Researcher: The target is the quinol monooxygenase YgiN from Actinomycetospora, possibly just one domain of it: MATAVETTFHGITLTEYDDLLRRLEFRPGGASEPGCLFHFATPTEDGFRGIDVWESTEAFDRFVRERLGPVLEHLGIASPEVRVTEVHNYLIASPDRRGGPVR

The starting nanobody is: QVQLQESGGGLVEAGGSLRLSCLGSGLPFSVYDMGWFRQAPGKEREFVASIKAFVRNTNYADSVKGRFTISRDNAKNTVYLQMSSLKPEDTAVYYCAGSLVGQPTVWGQGTQVTVSS

Predicted structure:
């Protein structure tokens, strides 16, 4: 069951957030963590909010345990607030409308 | 669905030790704030200890500081309460609880701890 995750980081800068993504090997428009289907982030008044879709709650939990948690500890970043909900559905508009299967 | 299952309760003499365990299932355990609460007969449930999802922060009720230690093992989906220097006033049903923003608090069924004098 796909899982939507909202992660809110308080008190971090753009530079700190970009460093976090680099260490997690998340790149804009590029490859992501296995099991992460979609990610984007937006600035907030005092930090950043990441929005994710994961293949499953287990995939997200494994990522937190094995990657996110250790990296946050190493960088000294305060614990984020996390909200987890079930994905009911989603729609992604295709920039290419030629139809048929994509790669 | 999300469940918490306590174990490790029992009868112990004053001054003794017990370790409680709480196993979580059906939840993204690594992002839940976890805690222990207790309820003695005729009293309201009271906070004992908590540990934040991201490993840095523990809190304790004043009545247990220095005697109880909370810890977690996210790989095993388990939170522990190591209790030492137990006193008769520690006698209660101990409940494990998990909290995540936007979700109802999850409670275990409780495990009885009885400290004899």
């Amino acid at each position: 069951m796909a899982t939507a995750v909202e992660t809110t980081f308080h008190g971090i800068t753009l530079t700190e957030y970009d460093d976090l993504l680099r260490r997690l090997e998340f790149r804009p428009g590029g490859a992501s963590e296995p099991g992460c289907l979609f990610h984007f982030a937006t600035p907030t008044e005092d930090g950043f909010r990441g929005i994710d879709v994961w293949e499953s709650t287990e995939a997200f939990d494994r990522f937190v345990r094995e990657r996110l948690g250790p990296v946050l500890e190493h960088l000294g970043i305060a614990s984020p607030e996390v909200r987890v909900t079930e994905v009911h559905n989603y729609l992604i508009a295709s920039p290419d409308r030629r139809g048929g299967p994509v790669r | 669905q999300v469940q918490l299952q306590e174990s490790g309760g029992g009868l112990v003499e004053a001054g003794g030790s017990l370790r409680l365990s709480c196993l979580g299932s059906g939840l993204p355990f690594s992002v839940y704030d976890m805690g222990w609460f207790r309820q003695a007969p005729g009293k309201e449930r009271e906070f004992v200890a908590s540990i934040k999802a991201f490993v840095r922060n523990t809190n304790y009720a004043d009545s247990v500081k220095g005697r109880f230690t909370i810890s977690r093992d996210n790989a095993k989906n388990t939170v522990y309460l190591q209790m030492s220097s137990l006193k008769p006033e520690d006698t209660a049903v101990y409940y494990c609880a998990g909290s995540l923003v936007g979700q109802p608090t999850v409670w275990g069924q409780g495990t009885q701890v009885t400290v004899s004098s």

Modeller: All structures and outcomes here are computed, so any statement about binding is a prediction rather than a measurement.

Researcher: Numbering sequentially along each chain, what does Phe29→Met do in the binder's CDR1?

Modeller: The backbone of Phe29 hydrogen-bonds to Asp61, in a target helix. The replacement is predicted to be very harmful, leaving the nanobody without a reliable placement. Methionine offers the same backbone groups, so the ring may matter for holding the loop in shape.

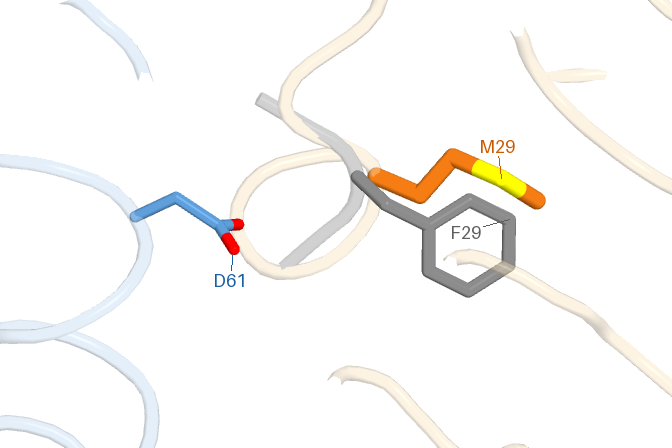
The binder's Phe29→Met is shown near target Asp61, with the old side chain gray, the new one orange and target residues blue. Here and below, any dashes link polar atoms that lie close in one sampled model; only those that persist from model to model count as bonds in the text.

Researcher: What about Leu100→Met in CDR3?

Modeller: Leu100 rests against the target's Val82 and Val84. This one is predicted to be harmless, though no gain, so the starting design remains the current lead. Methionine only grazes Val82. Elsewhere, binder Leu27 meets target Glu58, Pro28 meets Asp61, and the Val55 backbone bonds to Ser79, which may offset the lost packing.

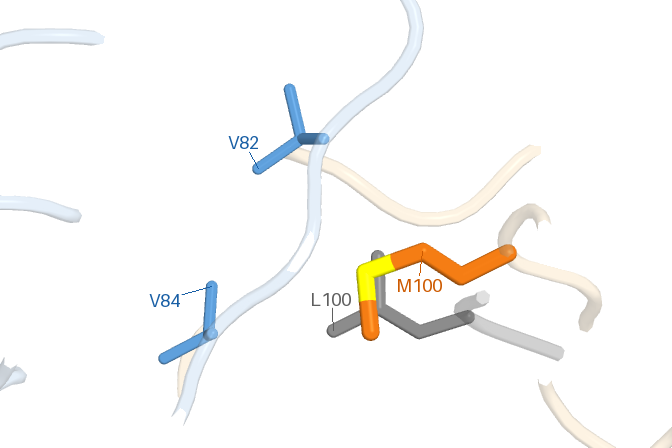
Leu100→Met is shown with target Val82 and Val84.

Researcher: And Pro28→Glu together with Phe29→Arg?

Modeller: In CDR1, Pro28 lies against target Thr57, while Phe29 makes its backbone bond to Asp61. The pair is predicted to be severely harmful, and no dependable binding arrangement emerges. Glutamate could repel Asp61, and arginine could be a poor substitute for a ring that supports the loop, but their effects cannot be separated.

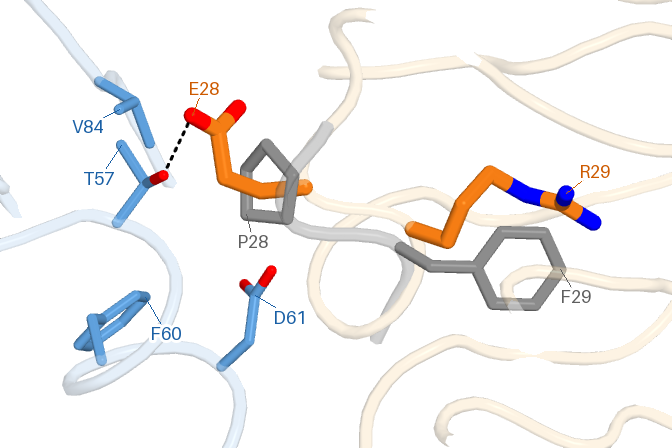
Pro28→Glu and Phe29→Arg are shown with target Thr57, Phe60, Asp61 and Val84.

Researcher: How does Phe29→Ile with Ser30→Thr fare?

Modeller: Both original residues bond to target Asp61 through their backbones. Ser30 adds a side-chain hydrogen bond to it and touches Val64. Together the replacements are predicted to be very harmful, with the nanobody's position left uncertain. Both new side chains branch close to the backbone and might distort the loop, though either could be responsible.

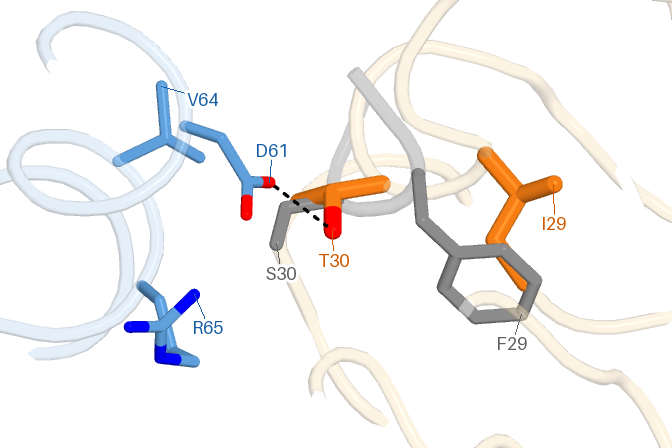
Phe29→Ile and Ser30→Thr are shown with target Asp61, Val64 and Arg65.

Researcher: What happens with Leu27→Asn?

Modeller: This CDR1 leucine only brushes target Thr57. Replacing it is predicted to be harmful. Asparagine makes glancing contact with Thr57, Glu58 and Asp61. Binder Pro28 gains target Asp61 and Val55 gains Leu72, but Val31 loses Val82 and Arg56 loses Glu73. Those scattered changes suggest that the leucine helps set how the loops sit.

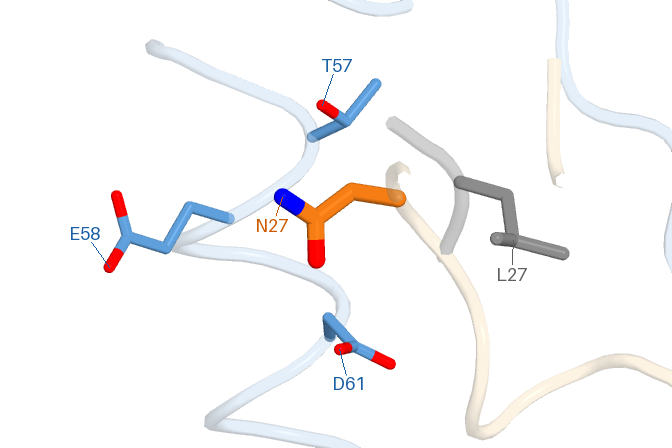
Leu27→Asn is shown with target Thr57, Glu58 and Asp61.

Researcher: What about Pro28→Ser?

Modeller: Pro28 is the binder's contact with target Thr57. Serine here is predicted to be harmful, and the complex has no trustworthy arrangement. Proline restricts the backbone and offers a small nonpolar surface, and losing either property could explain the result.

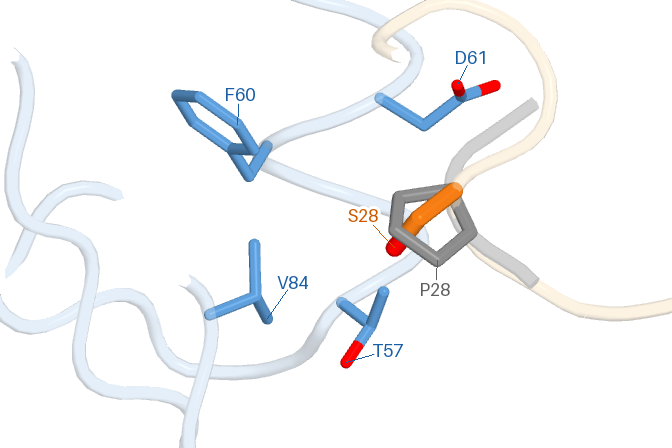
Pro28→Ser is shown with target Thr57, Phe60, Asp61 and Val84.

Researcher: Target Asp61 is acidic. How does Ser30→Arg do beside it?

Modeller: Ser30 holds Asp61 through both backbone and side chain, and sits against Val64. The replacement is predicted to be highly harmful, with no settled placement on the target. Despite its complementary charge, arginine is probably too long for a spot so close to the helix, and the target's nearby Arg65 could repel it.

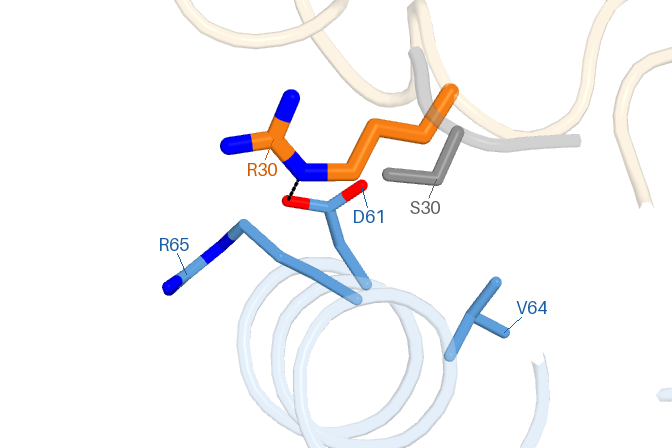
Ser30→Arg is shown with target Asp61, Val64 and Arg65.

Researcher: In CDR2, what comes of Phe54→Pro with Arg56→Tyr?

Modeller: Phe54 fills a largely hydrophobic patch formed by target Val64, Leu68, Leu72, Ser79, Pro80 and Val82, while Arg56 touches Glu73. The combination is predicted to be harmless, leaving the current lead unchanged. Proline keeps Val64, Ser79 and Pro80, and tyrosine finds no lasting contact. Binder Val55 now reaches Leu72 and bonds through its backbone to Ser79, and Pro28 gains Asp61. These additions may compensate for the missing ring.

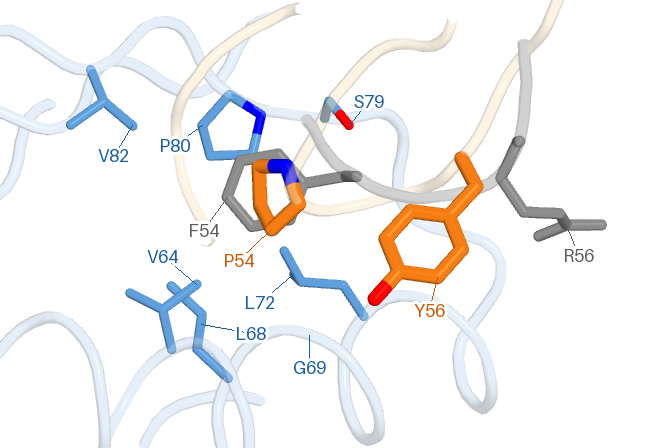
Phe54→Pro and Arg56→Tyr are shown with target residues including Val64, Leu68, Leu72, Ser79, Pro80 and Val82.

Researcher: And Ala53→Gly with Val101→Asn?

Modeller: Ala53 in CDR2 has no stable contact with the target, and Val101 in CDR3 leans on target Arg83. This mutant is predicted to be helpful and becomes the current lead, with both replacements carried forward. The Gly53 backbone bonds to Ser79, while Asn101 lies against Glu81 and bonds to the backbone of Val82, in a target strand. Binder Pro28 gains Phe60 and Val55 gains Leu72, although Leu100 loses Val84. Glycine may let the loop approach more closely, and an amide suits exposed strand backbone, but neither can be given sole credit.

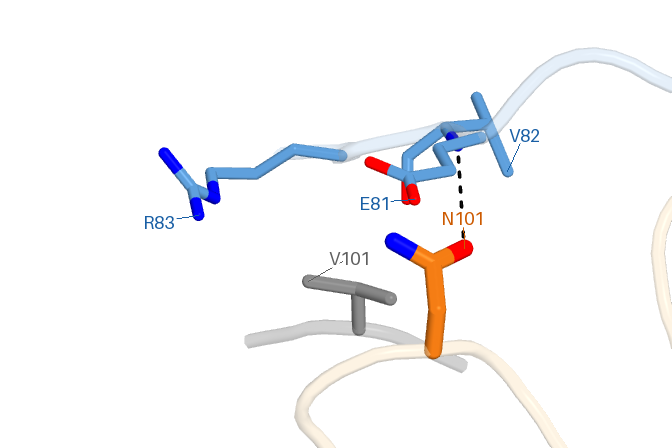
Val101→Asn is shown with target Glu81, Val82 and Arg83.

Researcher: On that design, what does Ser30→His do?

Modeller: Ser30 still supplies its two hydrogen bonds to target Asp61 and its contact with Val64. Histidine is predicted to be very harmful, and the nanobody cannot be placed with confidence. It can form hydrogen bonds, but as with arginine, its bulk probably prevents a close approach.

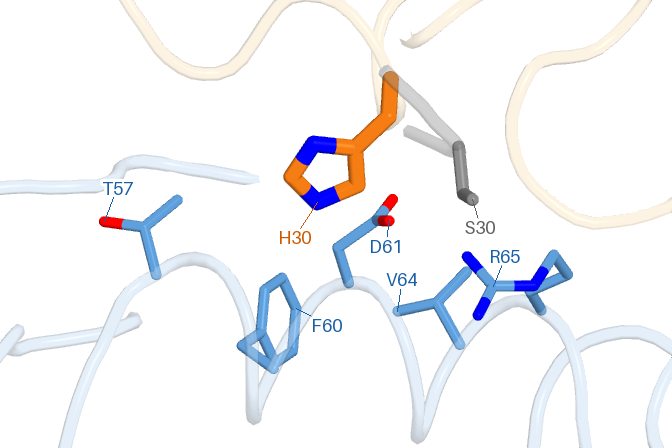
Ser30→His is shown with target Thr57, Phe60, Asp61, Val64 and Arg65.

Researcher: What about Pro28→Asn with Arg56→Tyr?

Modeller: In the current lead, Pro28 nestles against target Thr57, Phe60, Asp61 and Val84, and Arg56 forms a salt bridge with Glu73. The prediction is that this pair is strongly harmful, with no convincing arrangement of the complex. I suspect the loss of proline, since Pro28→Ser was unfavorable alone and Tyr56 appeared in a harmless pair, but this mutant does not settle it.

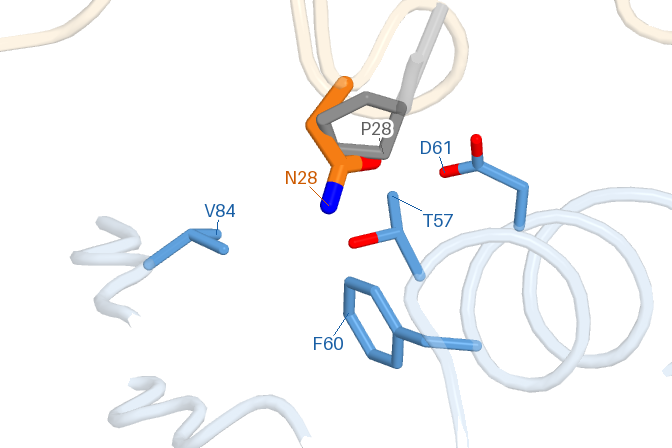
Pro28→Asn is shown with target Thr57, Phe60, Asp61 and Val84.

Researcher: How does Gly53→Ser turn out?

Modeller: Gly53 makes the backbone bond to target Ser79. Serine is predicted to be harmful. That bond disappears, and binder Val55 loses its contact with Leu72. Alanine also lacked the bond, which suggests that even a small side chain hinders the loop shape it requires.

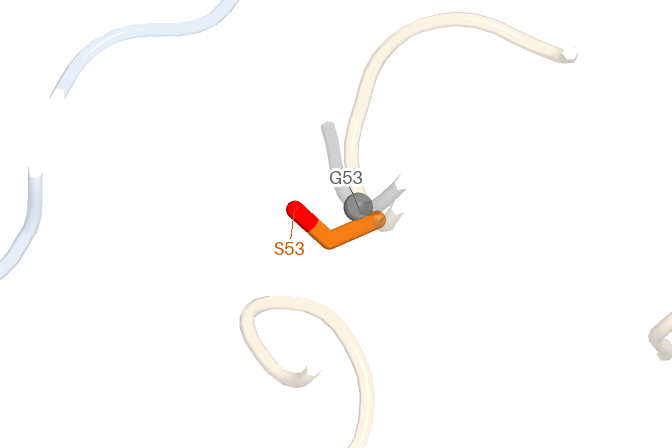
Gly53→Ser is shown, with no target residue close enough to be drawn.

Researcher: And Pro28→Gly?

Modeller: That removes the ring touching target Thr57, Phe60, Asp61 and Val84. It is predicted to be very harmful, and the binding position becomes uncertain. Glycine gives up both packing surface and rigidity, which strengthens the inference that proline positions the neighboring backbone for Asp61.

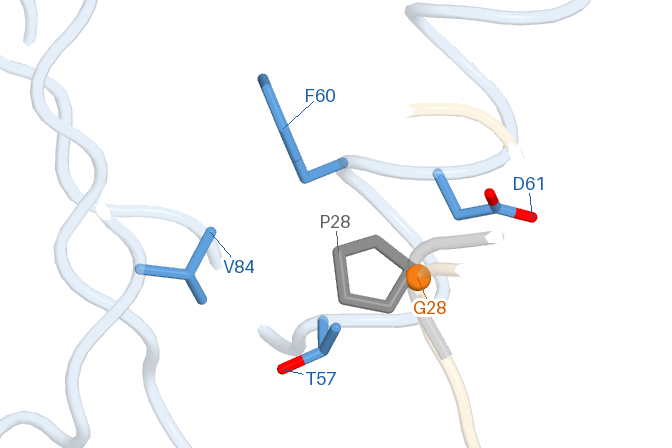
Pro28→Gly is shown with target Thr57, Phe60, Asp61 and Val84.

Researcher: What does Ser30→Arg do in the current lead, with Gly53 and Asn101 present?

Modeller: The serine has the same partners as before, target Asp61 and Val64. Once again arginine is predicted to be severely harmful, with no reliable placement. The changes in the other loops apparently do nothing to make room for it.

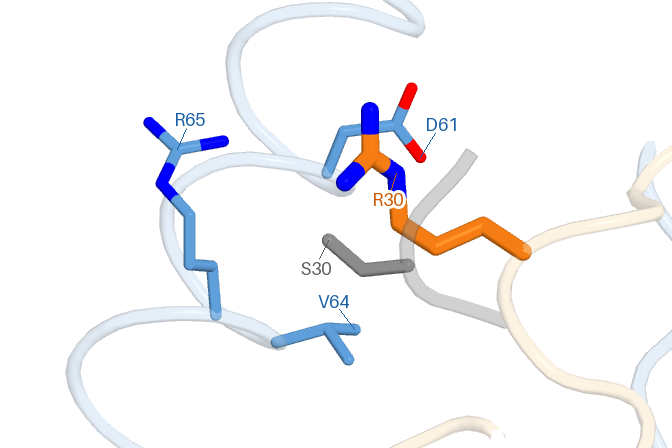
Ser30→Arg is shown with target Asp61, Val64 and Arg65.

Researcher: What about Ser99→Gly in CDR3?

Modeller: Ser99 has no persistent contact with the target. The replacement is predicted to be helpful, so Gly99 joins the current lead. Glycine makes no lasting contact either, and binder Pro28 loses target Phe60, so the contacts do not explain the gain. Extra backbone freedom in CDR3 is one possibility.

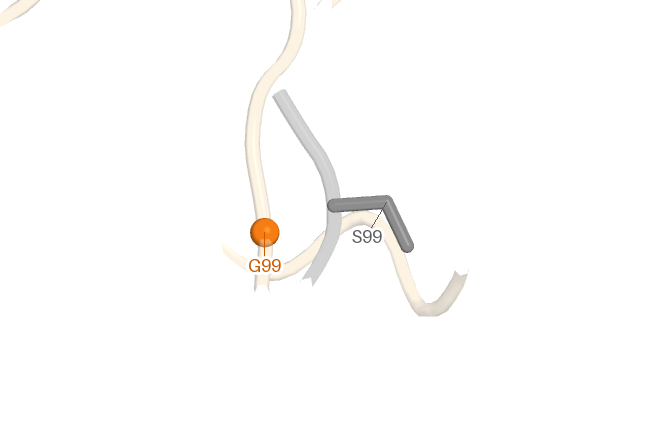
Ser99→Gly is shown, with no target residue close enough to be drawn.

Researcher: And Arg56→Pro in CDR2?

Modeller: Arg56 forms the salt bridge with target Glu73. Proline is predicted to be helpful here, and this mutant becomes the current lead. Pro56 only skims Glu73, while the backbone of neighboring Val55 gains a hydrogen bond to Ser79. Proline may steady the loop in a shape worth more than an exposed salt bridge. That bond also appeared in both harmless mutants, so it may not be the whole explanation.

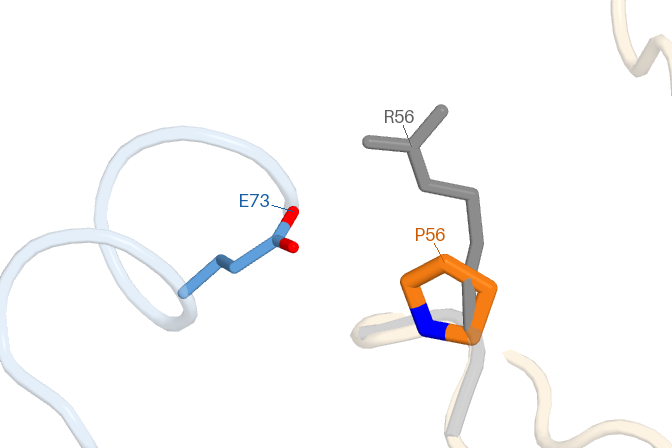
Arg56→Pro is shown with target Glu73.

Researcher: Which design is best overall?

Modeller: The one carrying Ala53→Gly, Arg56→Pro, Ser99→Gly and Val101→Asn. It is predicted to bind far better than the starting design, with a confidently modelled interface. Its sequence is: QVQLQESGGGLVEAGGSLRLSCLGSGLPFSVYDMGWFRQAPGKEREFVASIKGFVPNTNYADSVKGRFTISRDNAKNTVYLQMSSLKPEDTAVYYCAGGLNGQPTVWGQGTQVTVSS

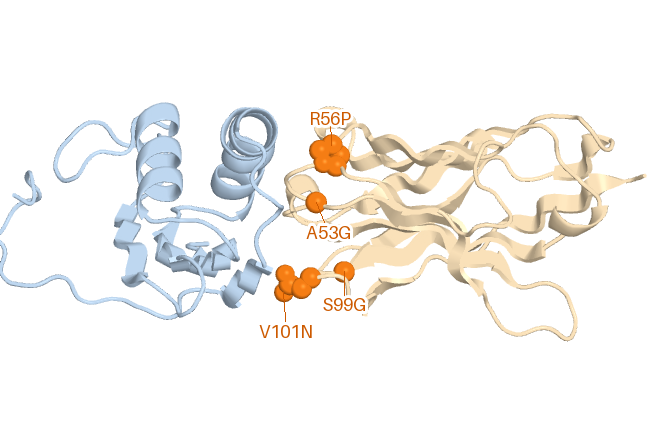
The whole final complex is shown with the target pale blue, the binder pale orange and the side chains that differ from the start as orange spheres.

Researcher: So what does this target want from a binder?

Modeller: The predictions favor a precisely shaped CDR1 against the helix bearing target Asp61. That means rigid Pro28 beside Thr57, aromatic Phe29 with its backbone bond to Asp61, and small Ser30 bonding to Asp61 twice. Leu27 is preferred over asparagine.

They also favor nonpolar cover for the target's hydrophobic surface. Binder Val31 meets Phe60, Val64 and Val82, Phe54 spans the patch around Leu68 and Pro80, Val55 meets Leu72, and Leu100 meets Val82. There is some latitude here, since methionine is tolerated at 100, and proline at 54 when paired with Tyr56.

Around that surface, they favor hydrogen bonds involving backbone: Gly53 and Val55 to target Ser79, and Asn101 to target Val82. Proline at 56 and glycine at 99 are preferred too, perhaps for their effects on loop shape, and the salt bridge to Glu73 appears dispensable. They argue against replacing binder Pro28 or Phe29, putting a bulky residue at 30 even with a complementary charge, or adding a side chain at 53.